# Shaping a helical minibinder against a bacterial GAF domain

This site on a bacterial GAF domain-containing protein poses a mixed chemical problem. Acidic loop residues lie beside hydrophobic side chains and exposed backbone, so a binder has to accommodate charge, cover greasy surface and satisfy any polar groups it buries.

Target sequence: MNQAKRLSALLNGEDDPIATLANAAAFLYQELDDLNWCGFYLFRAEKDALVVGPFQGKPACTRIAVGRGVCGTAFARNESVRVGNVHEFAGHIACDGASNSELVVPLRDEDGVPFAVLDLDSPTLNRFSAEDQRRVEESAAIIEKRIRSI

Starting binder, 66 residues: SLREVRRLHRRLTRKLDYLGVKIRQYRRNPDGPDAQKVLEEVIEQAEGAAELSVELKEAVRELARQ

Modelled complex:
Amino acid sequence: MNQAKRLSALLNGEDDPIATLANAAAFLYQELDDLNWCGFYLFRAEKDALVVGPFQGKPACTRIAVGRGVCGTAFARNESVRVGNVHEFAGHIACDGASNSELVVPLRDEDGVPFAVLDLDSPTLNRFSAEDQRRVEESAAIIEKRIRSI
Amino acid sequence: SLREVRRLHRRLTRKLDYLGVKIRQYRRNPDGPDAQKVLEEVIEQAEGAAELSVELKEAVRELARQ
Repeated sequence: MNQAKRLSALLNGEDDPIATLANAAAFLYQELDDLNWCGFYLFRAEKDALVVGPFQGKPACTRIAVGRGVCGTAFARNESVRVGNVHEFAGHIACDGASNSELVVPLRDEDGVPFAVLDLDSPTLNRFSAEDQRRVEESAAIIEKRIRSI
Repeated sequence: SLREVRRLHRRLTRKLDYLGVKIRQYRRNPDGPDAQKVLEEVIEQAEGAAELSVELKEAVRELARQ
């Protein structure tokens, strides 16, 4: 069973959004090698910021302003952002000094409005290829579809 | 149904919050190279919010008829 089908099966029937995101983060963290962080940031309108949600890895920044860092940029643009070297990314927020590359994918509701981002960090430069981005985007689509159903 | 009304209310709330994000993005750089594109996004979100508002109104009226 491929990665997308295994993730879909894992999340099937879960009716709590926190539980869904927690298991999704754990699944991706174990499924993809060479990650030092895998988790979600959730948009909180009253804070005008992304707030850390369920994750695997070391403690992280708890709040990221919209438009700041890789996560804030991906959210504001409503686009995936793949960074081969985070130290060359303008406005990078260094939450974990071990991270060298990063992939961030927005999660969207049925109207295409982003409500969260999925964030993957690796200690290896250029860890995430275009194919890796495509596969993570497939996972994000499964996760957001499950959340929409709750 | 009440479930549909609550679902539409949640969607509209999220749409308006994101419209706020785009409005603030425009205000930060109104003379920037991307200002026109961001303004077009503001318009798109506002139009979507109007459409959701109509849907919510109809759902509430349907609930009242039950």

All structures and effects here come from computational predictions of the interface, not from measurements. Replacements are always in the binder, and each mutant is compared with the template, the best design so far.

## Mutant 1: R11A

The model predicts greatly impaired binding for R11A. Arg11, in the binder's first helix, lies against target Glu110 and forms salt bridges with Glu110 and Asp111. Alanine offers neither reach nor charge, which probably explains why no reliable complex emerges.

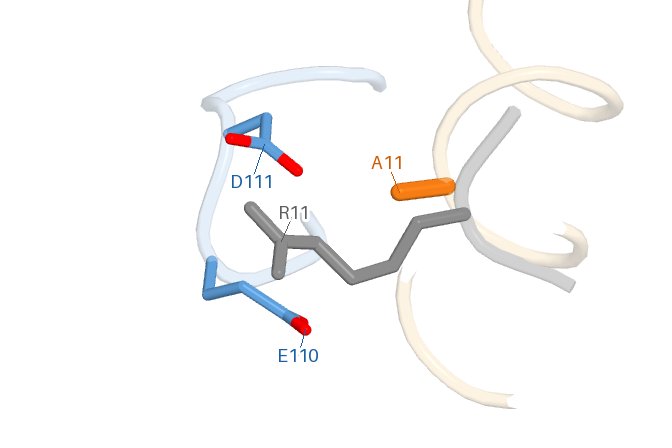
R11A near target Glu110 and Asp111, with the old side chain gray, the new one orange and target residues blue. Throughout, dashed lines are the polar contacts of just the one model drawn; the description keeps to bonds found in a majority of the models.

## Mutant 2: D17N

D17N brings no predicted gain or loss. Aspartate and the similarly sized asparagine both rest on target Ala45, so this contact seems not to need a charge.

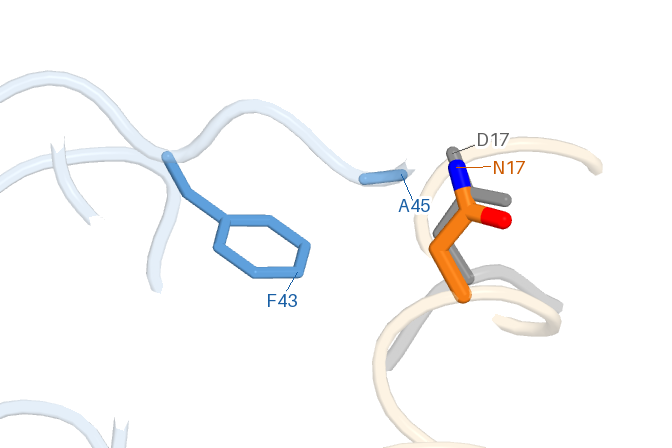
D17N beside target Phe43 and Ala45.

## Mutant 3: R24K

R24K is expected to bind much like the template. Lysine preserves the salt bridge to target Asp48, although binder Arg28 loses its own bridge to that residue.

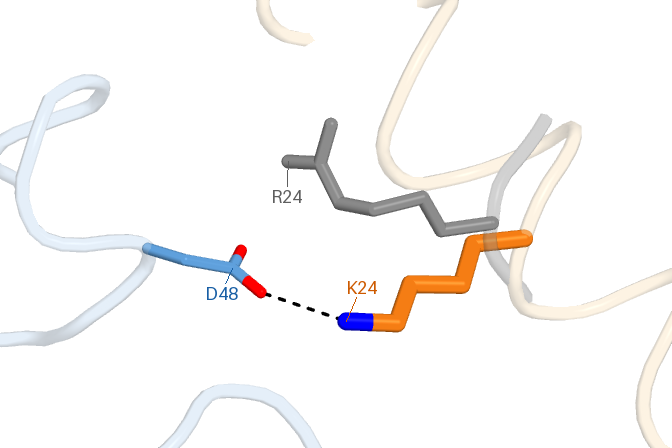
R24K with target Asp48.

## Mutant 4: R24Y + Q25Y

Modelled binding is impaired for R24Y + Q25Y. Tyrosines replace Arg24, which pairs with target Asp48, and Gln25, which grazes target Ala76. The placement becomes uncertain, so lost charge and added bulk are both possible causes.

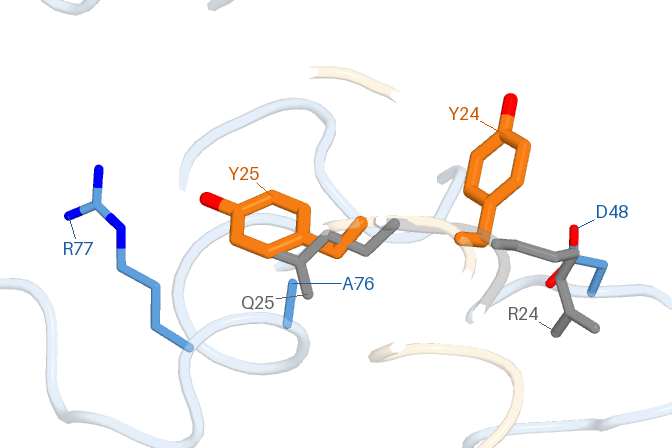
R24Y + Q25Y near target Asp48, Ala76 and Arg77.

## Mutant 5: D17V + Y18F + R24E

D17V + Y18F + R24E is dropped for weaker predicted binding. Val17 trades target Ala45 for Phe43. Phe18 still covers target Val113 and Pro114 but shifts from Phe75 to Asn78 and, lacking a hydroxyl, loses the hydrogen bond to Ala76's backbone. Glu24 cannot pair with target Asp48. Any of these could contribute.

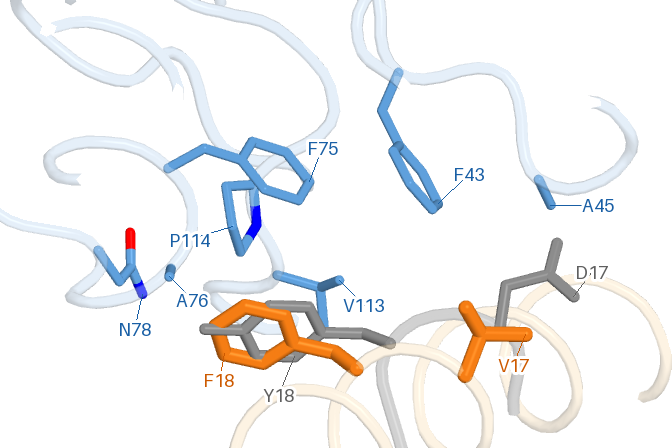
D17V and Y18F among target Phe43, Ala45, Phe75, Ala76, Val113 and Pro114.

## Mutant 6: Y18L + K22Q + L52A

Y18L + K22Q + L52A is computed to be a far weaker binder, with no dependable arrangement. Tyr18 and Lys22 both hydrogen-bond to the backbone of target Ala76 in the template, so two partners of one spot change together. Leu52, in the second helix, only brushes target Asp111.

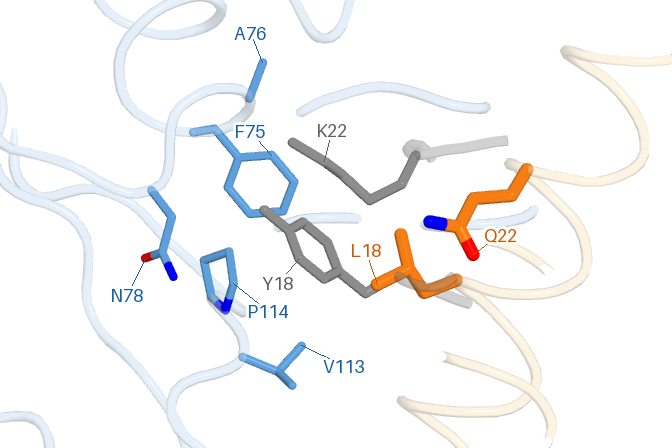
Y18L and K22Q near target Phe75, Ala76, Val113 and Pro114.

## Mutant 7: R28M

Predicted binding is essentially unaltered by R28M. Methionine gives up the salt bridge to target Asp48 and finds no lasting contact. That bridge looks dispensable, perhaps because binder Arg24 also serves Asp48.

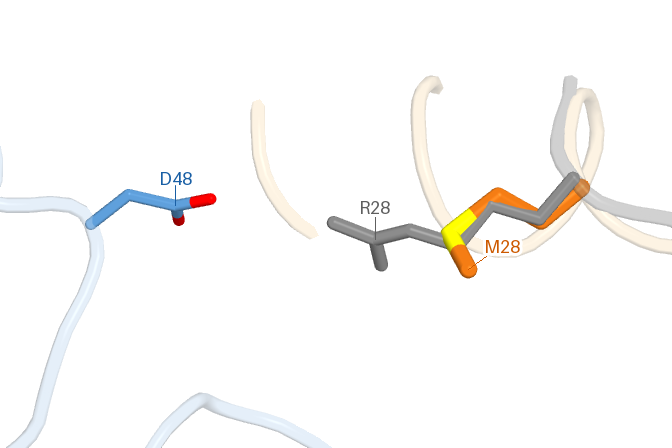
R28M near target Asp48.

## Mutant 8: R14N + Q25L + N29D

R14N + Q25L + N29D is a keeper, with better predicted binding. Arg14's salt bridge to target Asp109 and packing around Val113 and Phe115 give way to a compact hydrogen bond from Asn14 to Asp109. Leu25 settles on target Ala76, a good nonpolar match, while loop position 29 stays uninvolved.

Binder Tyr18 also gains a hydrogen bond to the backbone of target Phe75, and binder Arg10 a bridge to Glu110. The credit cannot be divided, and all three replacements enter the template.

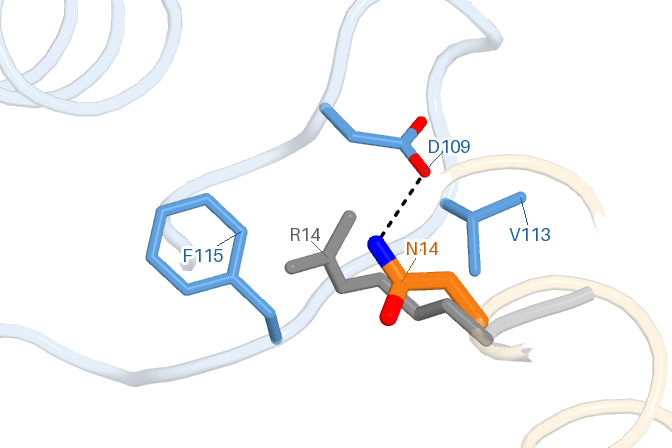
R14N with target Asp109, Val113 and Phe115.

## Mutant 9: Q45H + L52V

Q45H + L52V is expected to bind more weakly than the template. In the second helix, position 45 still skims target Val113, and Val52 withdraws from Asp111. Binder Arg10 loses its bridge to Glu110, but these small changes give no clear explanation.

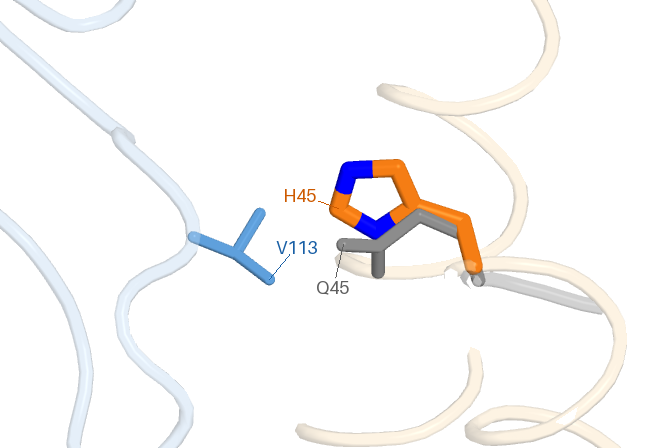
Q45H near target Val113.

## Mutant 10: K15R + K22W

The model indicates severely impaired binding for K15R + K22W. Position 15 moves from target Asp111 to Val113, and Trp22 loses lysine's hydrogen bond to Ala76's backbone. Binder Tyr18 and Leu25 also let go of Phe75 and Ala76, respectively, suggesting that the added bulk unseats the helix.

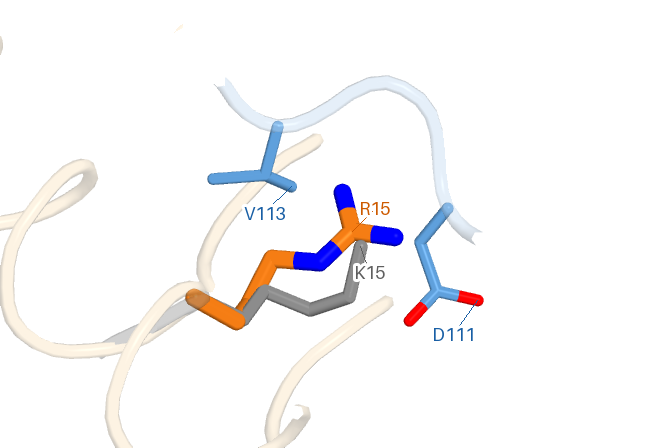
K15R near target Asp111 and Val113.

## Mutant 11: D17N

On this template, D17N again gives no computed gain or loss. Asn17 sits on target Ala45 just as aspartate does, and the replacement is not retained.

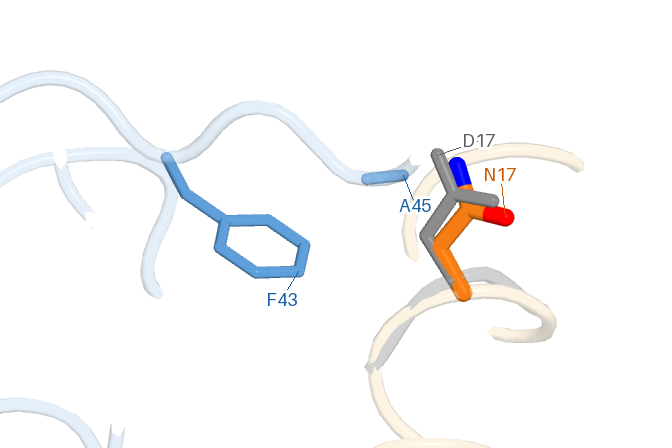
D17N near target Phe43 and Ala45.

## Mutant 12: L25M

L25M is about level with the template in predicted binding. Methionine covers target Ala76 as leucine does, so either nonpolar shape seems adequate.

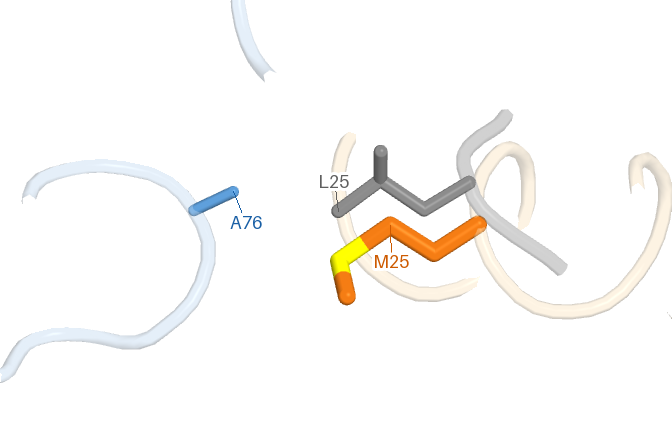
L25M beside target Ala76.

## Mutant 13: Y18L + R28H

Modelled binding is heavily impaired for Y18L + R28H, and no convincing complex forms. Arg28 only fringes target Val66 and Gly67, whereas Tyr18 bonds to the backbone of Phe75 and Ala76 and packs against Phe75, Val113 and Pro114. Losing tyrosine is the likelier cause, though it is not isolated here.

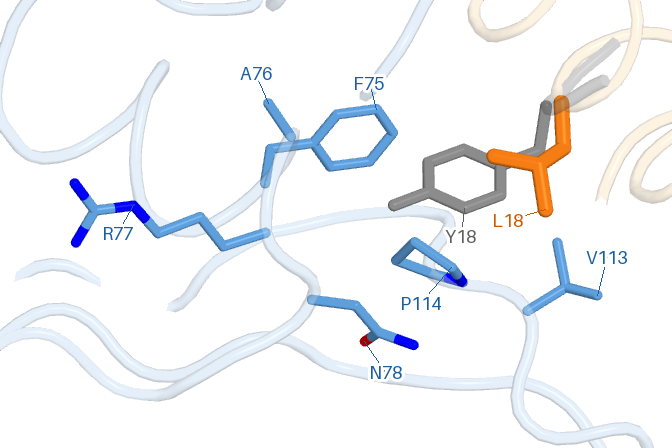
Y18L among target Phe75, Ala76, Val113 and Pro114.

## Mutant 14: N14R + Y18M

N14R + Y18M is dropped, with much weaker predicted binding and no trustworthy placement. Arginine replaces the asparagine bonded to target Asp109, and methionine removes Tyr18's ring and hydroxyl. The starting design accommodates Arg14, so suspicion falls mainly on position 18.

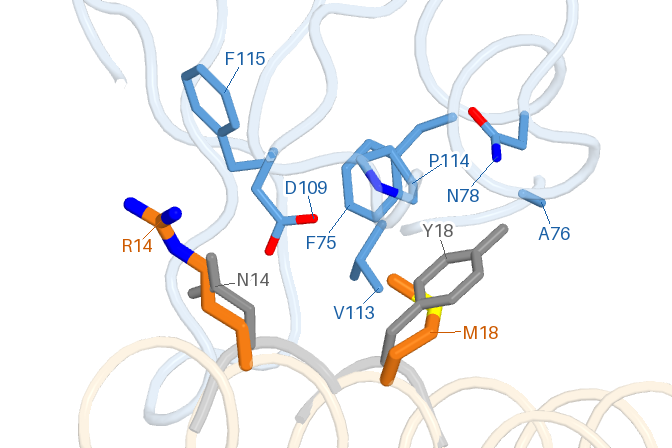
N14R + Y18M near target Phe75, Ala76, Asp109, Val113 and Pro114.

## Mutant 15: K15H

K15H is computed to be a stronger binder and becomes the template. Lysine lies against target Asp111 alone, while histidine covers both Asp111 and Val113, and binder Asn14 now touches Val113 too. A compact polar ring appears to suit this boundary between acidic and hydrophobic surface.

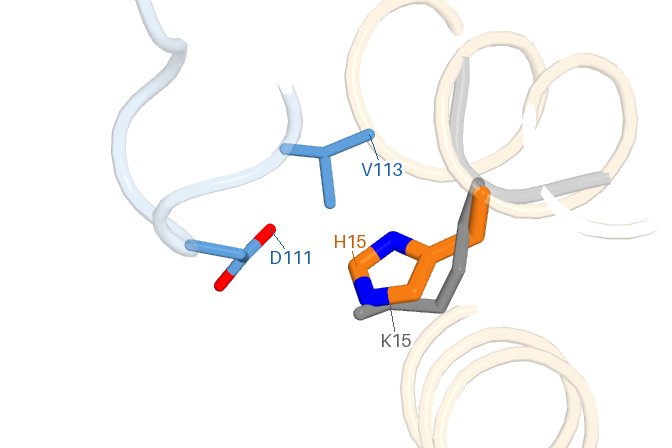
K15H with target Asp111 and Val113.

## Mutant 16: R7L + R28D + K37G

The prediction for R7L + R28D + K37G is impaired binding. Asp28 loses the hydrogen bond that arginine now makes to the backbone of target Val66. Positions 7 and 37 give up faint contacts with target Glu110 and Glu79. Less positive charge facing an acidic site may hurt, as may glycine within a helix.

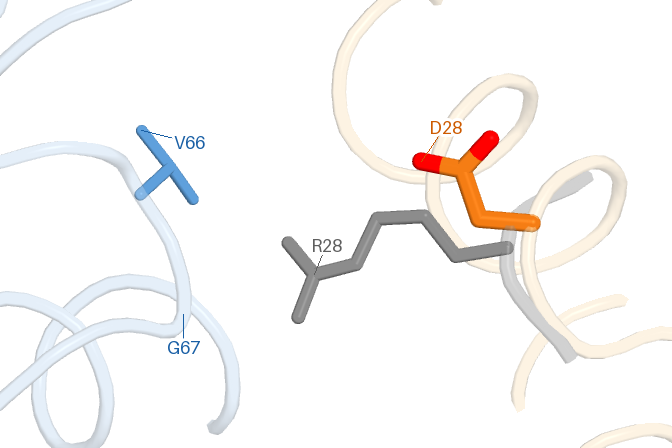
R28D near target Val66 and Gly67.

## Mutant 17: D17N + L52V

D17N + L52V is kept as the new template for better predicted binding. Position 17 stays on target Ala45, and position 52 still just brushes Asp111. Binder His15 gains a hydrogen bond to Asp111, while Arg10 loses its links to target Glu110 and Arg148. Neither replacement features in an earlier improvement, so the benefit may depend on the pairing or on His15.

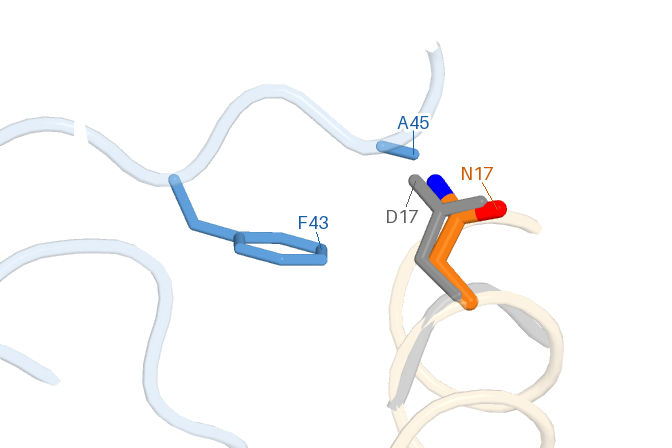
D17N with target Phe43 and Ala45.

## Mutant 18: Y18I

Y18I is expected to be a far weaker binder than the template. Isoleucine still packs against target Phe75, Val113 and Pro114, but both backbone hydrogen bonds vanish, and binder Leu25 leaves Ala76. This lone replacement suggests that hydrophobic contact is insufficient without tyrosine's shape and hydroxyl.

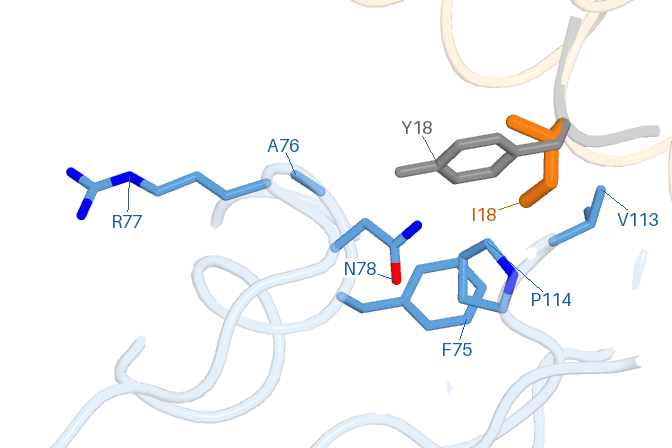
Y18I among target Phe75, Ala76, Val113 and Pro114.

## Mutant 19: R7E + R11Q

Computed binding is sharply impaired for R7E + R11Q. Glu7 brings negative charge close to target Glu110. Gln11 loses arginine's packing on Glu110 and salt bridge to Asp111, and binder His15 stops packing on Asp111. Repulsion and lost pairing probably both contribute.

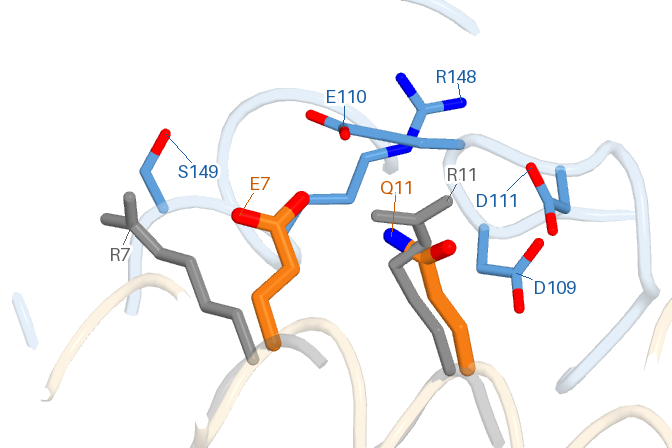
R7E + R11Q near target Asp109, Glu110, Asp111, Arg148 and Ser149.

## The resulting design

The best design is mutant 17, carrying R14N + K15H + D17N + Q25L + N29D + L52V. Its interface is confidently modelled, and its predicted binding is far better than the starting binder's.

Final sequence: SLREVRRLHRRLTNHLNYLGVKIRLYRRDPDGPDAQKVLEEVIEQAEGAAEVSVELKEAVRELARQ

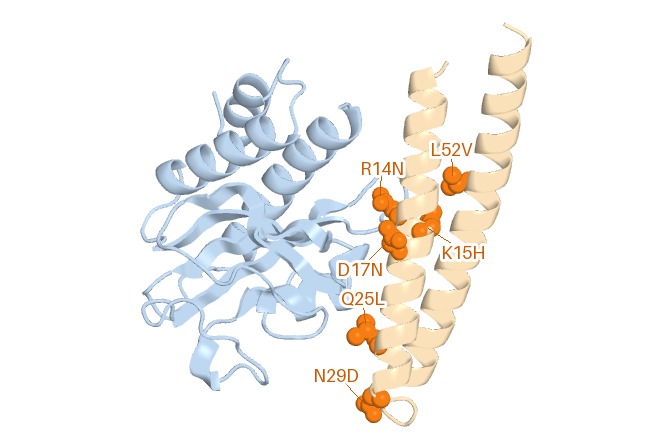
The final complex, with the target pale blue, the binder pale orange and side chains that differ from the start as orange spheres.

## What this target wants

The predictions favor an interface carried by the binder's first helix, with Tyr18 and Arg11 as its clearest requirements. Tyr18 combines packing on target Phe75, Val113 and Pro114 with backbone hydrogen bonds. Arg11 supplies a long, positive partner for target Glu110 and Asp111.

Around these, the models favor compact polar residues: His15 across target Asp111 and Val113 and, less certainly, Asn14 at Asp109. Lys22 bonds to the backbone of target Ala76, and leucine or methionine at 25 covers that residue. Val21 rests on target Phe43, and arginine or lysine at 24 pairs with Asp48. Position 17 accepts aspartate or asparagine, and position 28 tolerates methionine on the starting design.

The predictions argue against replacing Tyr18 or neutralizing Arg11. With less certainty, since those replacements come in combinations, they also discourage acids at 7, 24 or 28 and bulky aromatics at 22, 24 or 25.